Student: An aspartate in a loop of the transcriptional regulator MraZ meets both helices of this 74-residue minibinder.

The target sequence is: MLTGEYQHSMDPKGRVTVPSRFREELGERFYVMIGTDGCLNLLSEEQVGIATEKIKALPPKQAKLLLRKTFGQAAEVEPDKQGRILIPEKLREHAGLIKDVTLVGASTRAELWDTERWQAYNDAQSPEDVEELMNLLTF

The starting binder is: SQEEKYARVREILGRAHERRLAAAARRAARKRREAAGSGEEERAAVERRIEKDERQLAEDYEFKLLLLDILFSQ

Modelled complex:
């Protein structure tokens, strides 16, 4: 289970340290792909498989669109001996990564954020909206 | 009803988007103020980042709306 928040710096070549606790859960090889809020998702091979099967169960045109959108720029990565992964340029552009990055555990995935975007995202959260969503999902 | 839940979730997404736009505008204003005494290249880099962040917010919102439509078309 991926938890916690870790701040690091990306080097000029686009390498980012992934904490050992995250690497233990993600495995020796895992995937980086776009997220829905201008971040990147880090997913284990297992979690990619699960997500792929869920998308494939959608109507064919929608499944094709989502697979292309989410996996078309996905990169398989392997941390080096220092625990760093190389983030491809197109994914860095999607997430606006410049220097300061924040890794956030989100249970079955990790999220890689530009630190300023992460702070802005948190500043824009509304407790009222969270409460309303919870009420809509009442059991 | 599914129609009522769709409308409420879409409204929540819209409000969240408006808050993210407002927060981004405040950050853009702060970054411009911080760069006001800097050279032309540094100010241009700040503007390019602001434009990129604004584009990304719009793309994220559109993607969330697409996902919402797909989930409620089942």
């Amino acid at each position: 289970m991926l938890t916690g928040e870790y701040q690091h710096s990306m080097d000029p070549k686009g390498r980012v340290t992934v904490p050992s606790r995250f690497r233990e859960e993600l495995g020796e090889r895992f995937y980086v792909m776009i997220g829905t809020d201008g971040c990147l998702n880090l997913l284990s091979e297992e979690q990619v498989g699960i997500a792929t099967e869920k998308i494939k169960a959608l109507p064919p045109k929608q499944a094709k669109l989502l697979l292309r959108k989410t996996f078309g720029q996905a990169a398989e990565v392997e941390p080096d001996k220092q625990g760093r992964i190389l983030i491809p340029e197109k994914l860095r552009e999607h997430a606006g990564l410049i220097k300061d990055v924040t890794l956030v555990g989100a249970s079955t995935r990790a999220e890689l954020w530009d630190t300023e975007r992460w702070q802005a995202y948190n500043d824009a959260q509304s407790p009222e909206d969270v409460e309303e969503l919870m009420n809509l999902l009442t059991f | 009803s599914q129609e009522e839940k769709y409308a409420r979730v879409r409204e929540i997404l819209g409000r969240a988007h408006e808050r993210r736009l407002a927060a981004a505008a405040r950050r853009a204003a702060r970054k411009r103020r911080e760069a006001a005494g800097s050279g032309e290249e540094e100010r241009a880099a700040v503007e390019r980042r602001i434009e990129k962040d604004e584009r990304q917010l719009a793309e994220d919102y559109e993607f969330k709306l697409l996902l919402l439509d797909i989930l409620f078309s089942q």

How should I read the comparisons?

Tutor: Every structure and outcome here is a model's prediction, not an experimental result. That aspartate is the target's Asp37. Each round changes the binder and compares it with the parent, the best design so far.

Student: Should Arg19Glu be considered a gain-of-binding variant?

Tutor: No, it is predicted to lose binding. Arg19, on the binder's first helix, forms a salt bridge with target Asp129, hydrogen-bonds to the Ala124 backbone and rests against Ser126. The variant cannot be placed reliably, but glutamate would plausibly turn attraction to Asp129 into repulsion.

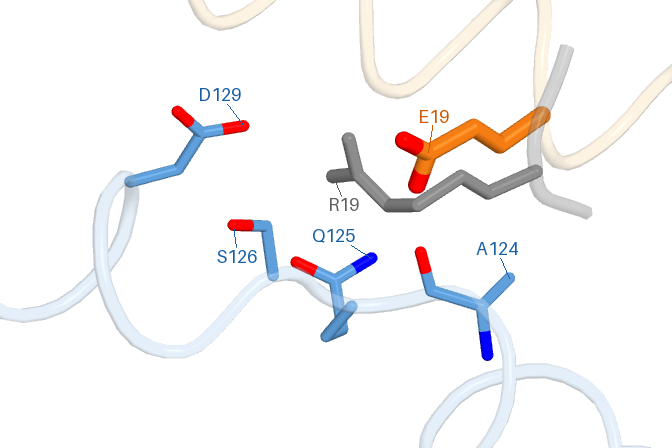
Arg19Glu, with the old side chain gray, the new one orange, and target Ala124, Ser126 and Asp129 blue. In every panel, a dashed line is a polar contact in that particular model; some don't hold up in repeat predictions, and the text doesn't count them.

Student: Would Asp60Pro with Phe63Tyr outcompete the parent for the target?

Tutor: No, it would be expected to lose. On the second helix, Asp60 touches target Thr36 and Asp37 and hydrogen-bonds to the Gly38 backbone, while Phe63 lies against target Thr36, Leu66 and Lys69. The new contacts are uncertain. Proline may distort the helix, though either change could be responsible.

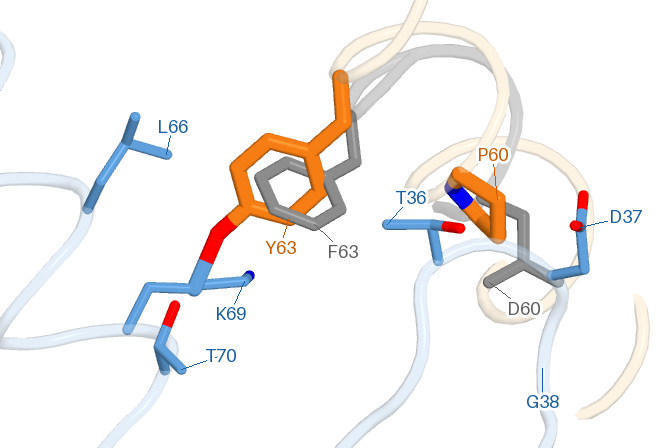
Asp60Pro and Phe63Tyr beside target Thr36, Asp37, Gly38, Leu66 and Lys69.

Student: True or false: Asp60Lys strengthens binding.

Tutor: False; predicted binding gets far weaker. No dependable arrangement replaces aspartate's fit against the target loop. Perhaps a positive charge is unwelcome so near the binder's own Arg20 and Lys64, which already pair with Asp37.

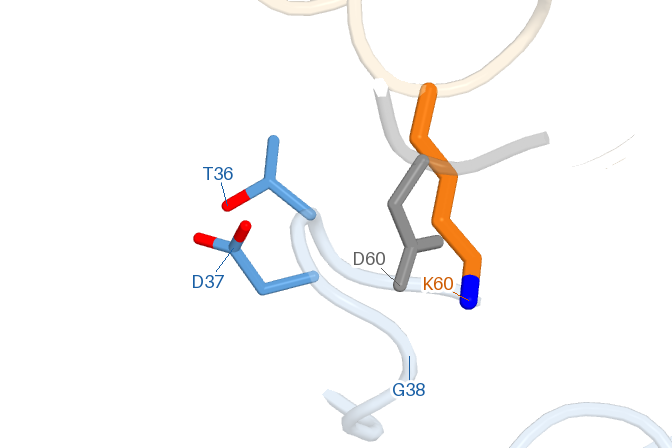
Asp60Lys beside target Thr36, Asp37 and Gly38.

Student: Is binding increased, decreased or unchanged with Asp60Glu?

Tutor: About unchanged, in the model. Glutamate keeps the charge and the loop contacts, so its extra length seems tolerable. Binder Gln56 gains a hydrogen bond to the target's His94 backbone, while binder Arg49 leaves target Ile98.

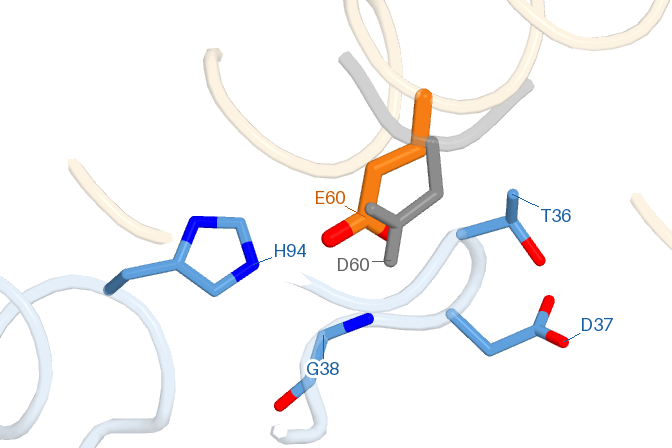
Asp60Glu with target Thr36, Asp37, Gly38 and His94.

Student: What does Arg20Ala do to the strength of the complex?

Tutor: Nothing notable is predicted. From the first helix, Arg20 makes a salt bridge and a backbone hydrogen bond with target Asp37 and leans on Tyr121. Alanine only grazes Ala124. The contacts don't explain why so much can go at so little cost.

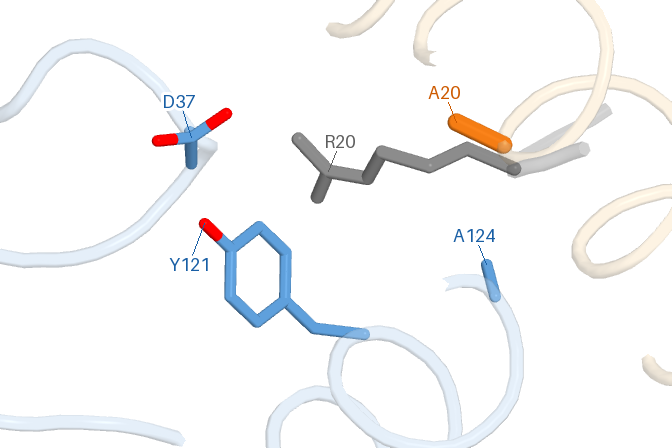
Arg20Ala near target Asp37, Tyr121 and Ala124.

Student: Briefly, how do Arg27Glu and Leu66Glu together change binding?

Tutor: They leave computed binding about as is. On the first helix, position 27 trades contact with target Ala120 for a like charge near Glu116. On the second, position 66 trades contact with target Leu65 for a salt bridge to Lys69. These effects may cancel, though packing also shifts elsewhere.

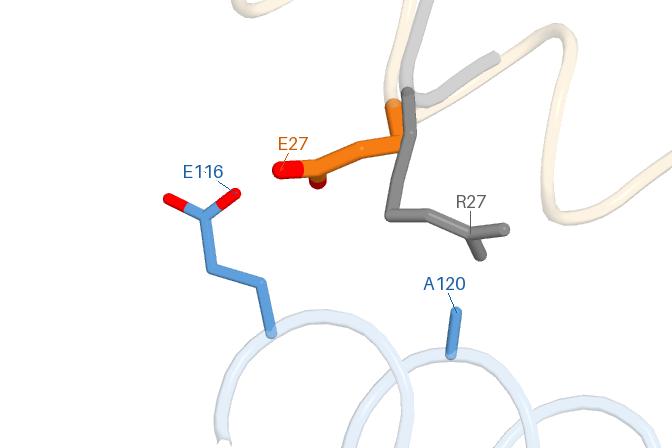
Arg27Glu near target Glu116 and Ala120.

Student: Does Lys52Gln with Phe63Leu count as a gain of binding?

Tutor: No, the prediction is neutral. On the second helix, Lys52 rests against target Glu93, whereas glutamine hydrogen-bonds to its backbone. Leu63 keeps target Thr36 and Lys69 but loses Leu66, suggesting that a smaller hydrophobic side chain can serve here.

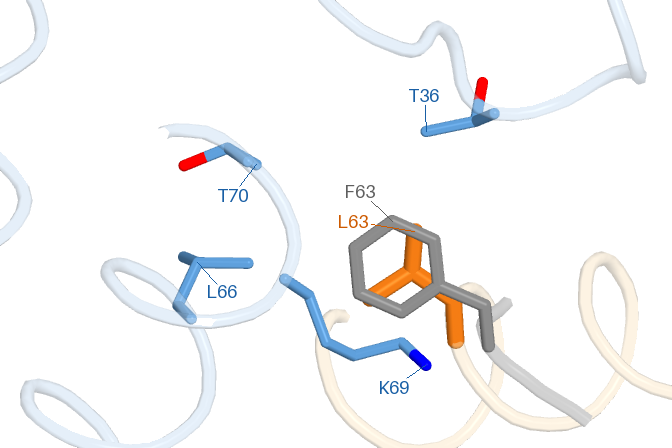
Phe63Leu with target Thr36, Leu66, Lys69 and Thr70.

Student: Would Phe63Lys with Lys64Arg outcompete the parent?

Tutor: No, the model suggests it would lose. It finds no trustworthy placement. Arginine could in principle preserve Lys64's salt bridge to target Asp37, so putting a charge in Phe63's largely nonpolar contact is the likelier problem, though the pair doesn't isolate it.

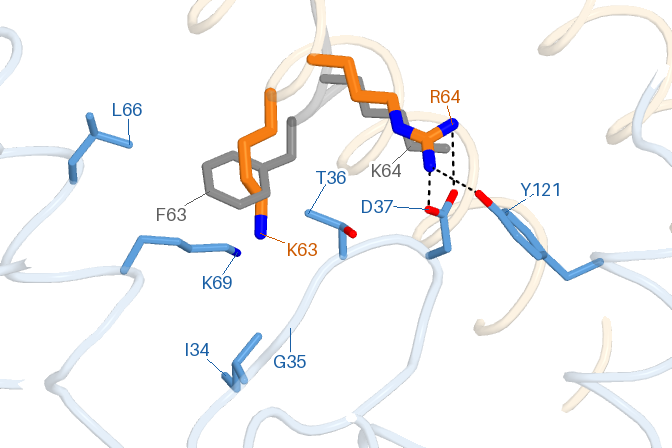
Phe63Lys and Lys64Arg beside target Thr36, Asp37, Leu66 and Lys69.

Student: True or false: Arg15Asn with Phe63Gln strengthens binding.

Tutor: False; modelled binding gets weaker. Arg15, on the first helix, forms salt bridges with target Asp129 and Glu132, which neutral asparagine cannot do, and glutamine puts a polar amide where the ring meets target Leu66. Either could matter, and the variant's geometry is unresolved.

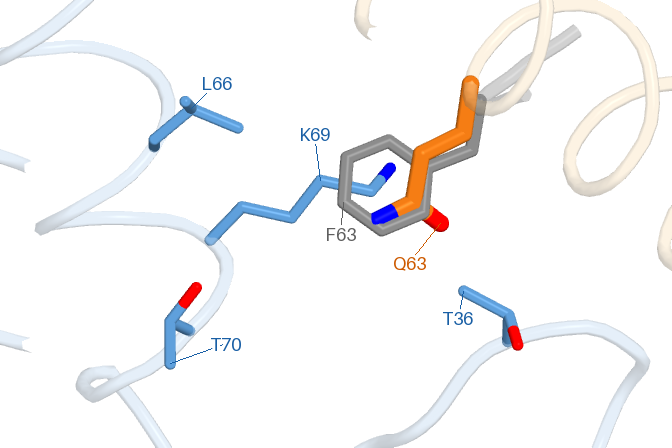
Phe63Gln with target Thr36, Leu66, Lys69 and Thr70.

Student: How would you classify the effect of Ala23Val on binding?

Tutor: Greatly increased, by prediction. Ala23, on the first helix, hardly reaches target Ala120, whereas valine nestles against Ala120, Asp123 and Ala124. Its extra methyl groups probably fill a gap against that target helix. Binder Arg27 also gains contact with Gln119 and a salt bridge to Asp123. This variant replaces the starting design as the parent.

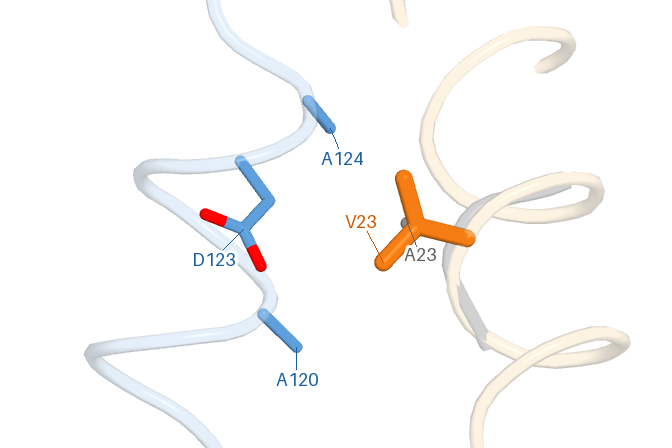
Ala23Val beside target Ala120, Asp123 and Ala124.

Student: What does Phe63Trp do to the strength of the complex?

Tutor: Nothing notable, as computed. The larger ring meets the same target residues, Thr36, Leu66 and Lys69, so extra bulk apparently adds little. Elsewhere, binder Arg27 loses a salt bridge to Glu116. The parent keeps phenylalanine.

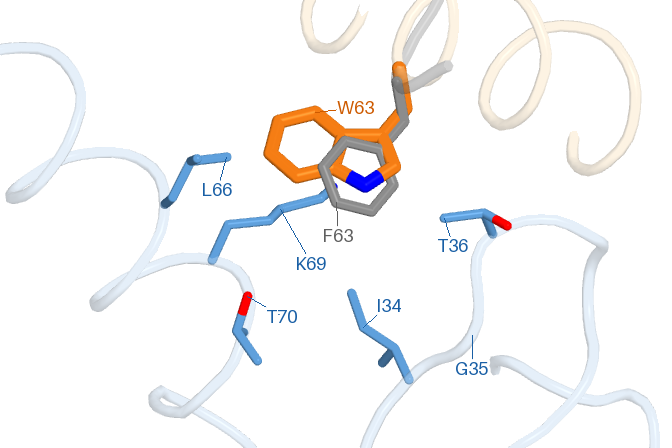
Phe63Trp with target Ile34, Thr36, Leu66 and Lys69.

Student: How do Asp60Ser and Leu71Tyr change binding?

Tutor: They boost predicted binding. Serine replaces aspartate's loop contacts with a hydrogen bond to the target's Thr36 backbone, so a negative charge looks dispensable. Near the end of the second helix, Leu71 has no lasting partner, but tyrosine reaches target Leu137. Binder Val9 and Gln56 gain packing, while Lys52 loosens from target Glu93. Neither change can take sole credit, and both enter the parent.

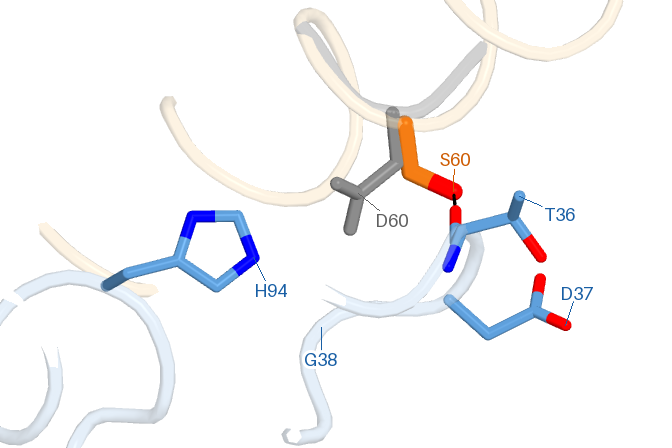
Asp60Ser with target Thr36, Asp37, Gly38 and His94.

Student: Should Lys64Tyr be considered a gain-of-binding variant?

Tutor: No, its expected effect is neutral. The salt bridge to target Asp37 gives way to a hydrogen bond, with the ring lying against Thr36 and Asp37. That looks like an even exchange, and Lys64 stays.

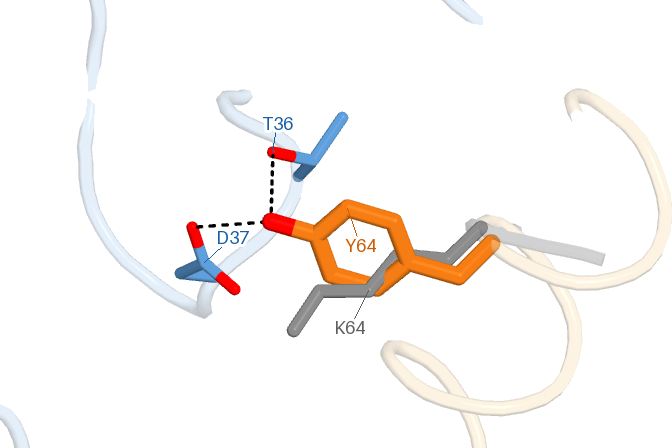
Lys64Tyr beside target Thr36 and Asp37.

Student: Would Ala16Glu with Lys52Leu outcompete the parent?

Tutor: Yes, the prediction is that it plausibly would. Ala16, on the first helix, only skims target Asp129, while glutamate hydrogen-bonds to Gln125, despite approaching negatively charged Asp37. Position 52 makes little contact before or after. Binder Arg19 settles against Ala124 and Tyr71 bonds to the Leu137 backbone, though Ile12 leaves target Leu133. The new hydrogen bonds may outweigh the repulsion, but the changes aren't separated. Both carry forward.

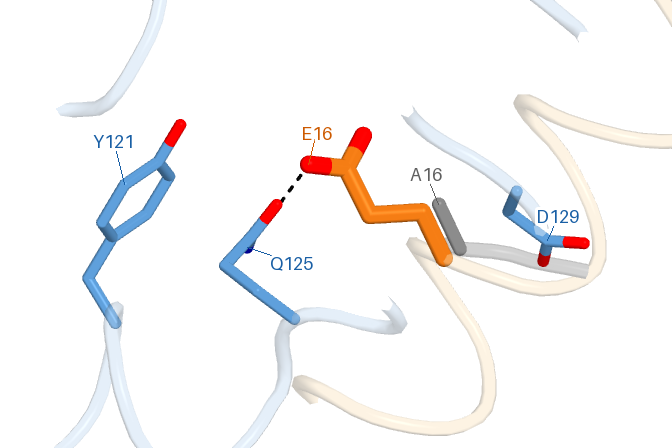
Ala16Glu near target Tyr121, Gln125 and Asp129.

Student: True or false: Phe63Met strengthens binding.

Tutor: False; computed binding is essentially unchanged. Methionine keeps target Lys69 but gives up Thr36 and Leu66. Binder Lys64 picks up contact with Thr36, which may compensate. The parent stands.

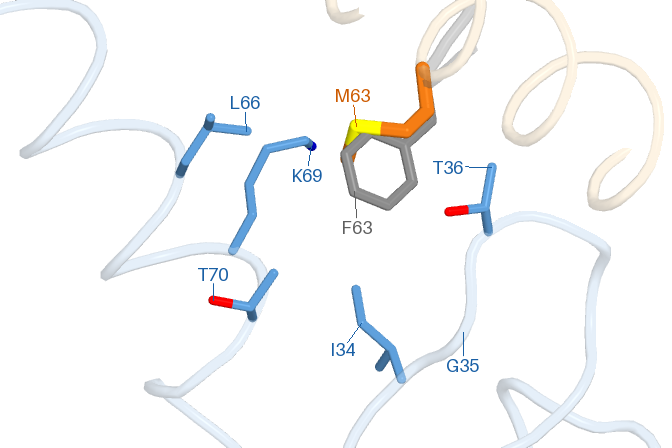
Phe63Met with target Ile34, Thr36, Leu66 and Lys69.

Student: Is binding increased, decreased or unchanged by Phe63Tyr with Leu67Glu?

Tutor: Decreased, in the model. Tyr63 retains only target Lys69. Leu67, on the second helix, lies against target Leu66, whereas glutamate merely brushes Thr36. Both positions thus abandon that target leucine, and lost hydrophobic contact is a reasonable explanation, without singling out either change.

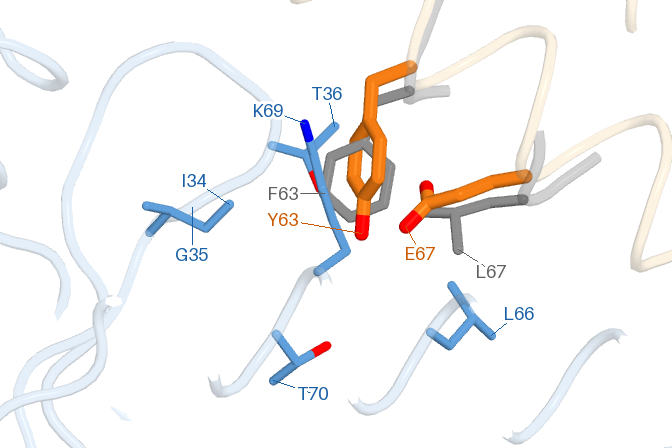
Phe63Tyr and Leu67Glu beside target Thr36, Leu66 and Lys69.

Student: What do Asp53Pro and Phe72Lys do to the strength of the complex?

Tutor: They are predicted to weaken it greatly. Both sit on the second helix. Asp53's salt bridge to target Arg117 disappears, and proline may also kink the helix. Phe72 rests on target Leu137, but lysine finds no stable partner, and binder Val9 loses Leu136 and Leu137 too. The damage could come from either site or both.

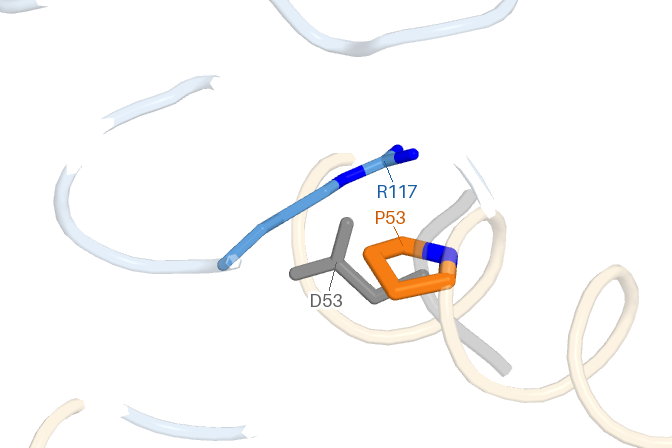
Asp53Pro beside target Arg117.

Student: Which design comes out best overall?

Tutor: The one carrying Ala16Glu, Ala23Val, Lys52Leu, Asp60Ser and Leu71Tyr. It is predicted to bind far better than the start, with a confidently modelled interface.

Its sequence is: SQEEKYARVREILGREHERRLAVAARRAARKRREAAGSGEEERAAVERRIELDERQLAESYEFKLLLLDIYFSQ

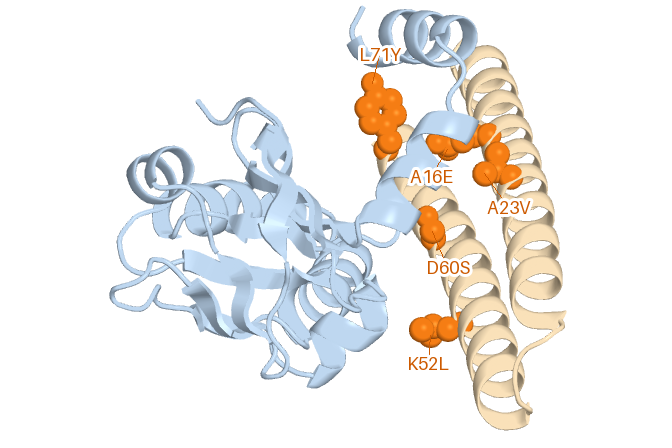
The final complex, with the target pale blue, the binder pale orange, and side chains that differ from the start as orange spheres.

Student: So what does this target want from a binder?

Tutor: On the first helix, the predictions favor valine at 23 against target Ala120 and Ala124, the clearest single gain. They also favor positive side chains facing target Asp129, particularly Arg19 and probably Arg15. Arg20 appears replaceable despite its contacts.

On the second helix, they favor a hydrophobic residue at 63, where phenylalanine, leucine, tryptophan and methionine all seem to serve. Position 60 accepts aspartate, glutamate or serine, each hydrogen-bonding to the target loop's backbone.

Paired changes give less certain support to Glu16 reaching target Gln125, Asp53 pairing with target Arg117, Leu67 covering target Leu66, and aromatic rings at 71 and 72 against target Leu137.

The predictions argue against glutamate at 19 and lysine at 60. More tentatively, they discourage prolines in the second helix, lysine, glutamine or tyrosine at 63, and charges in place of the hydrophobic side chains at 67 and 72.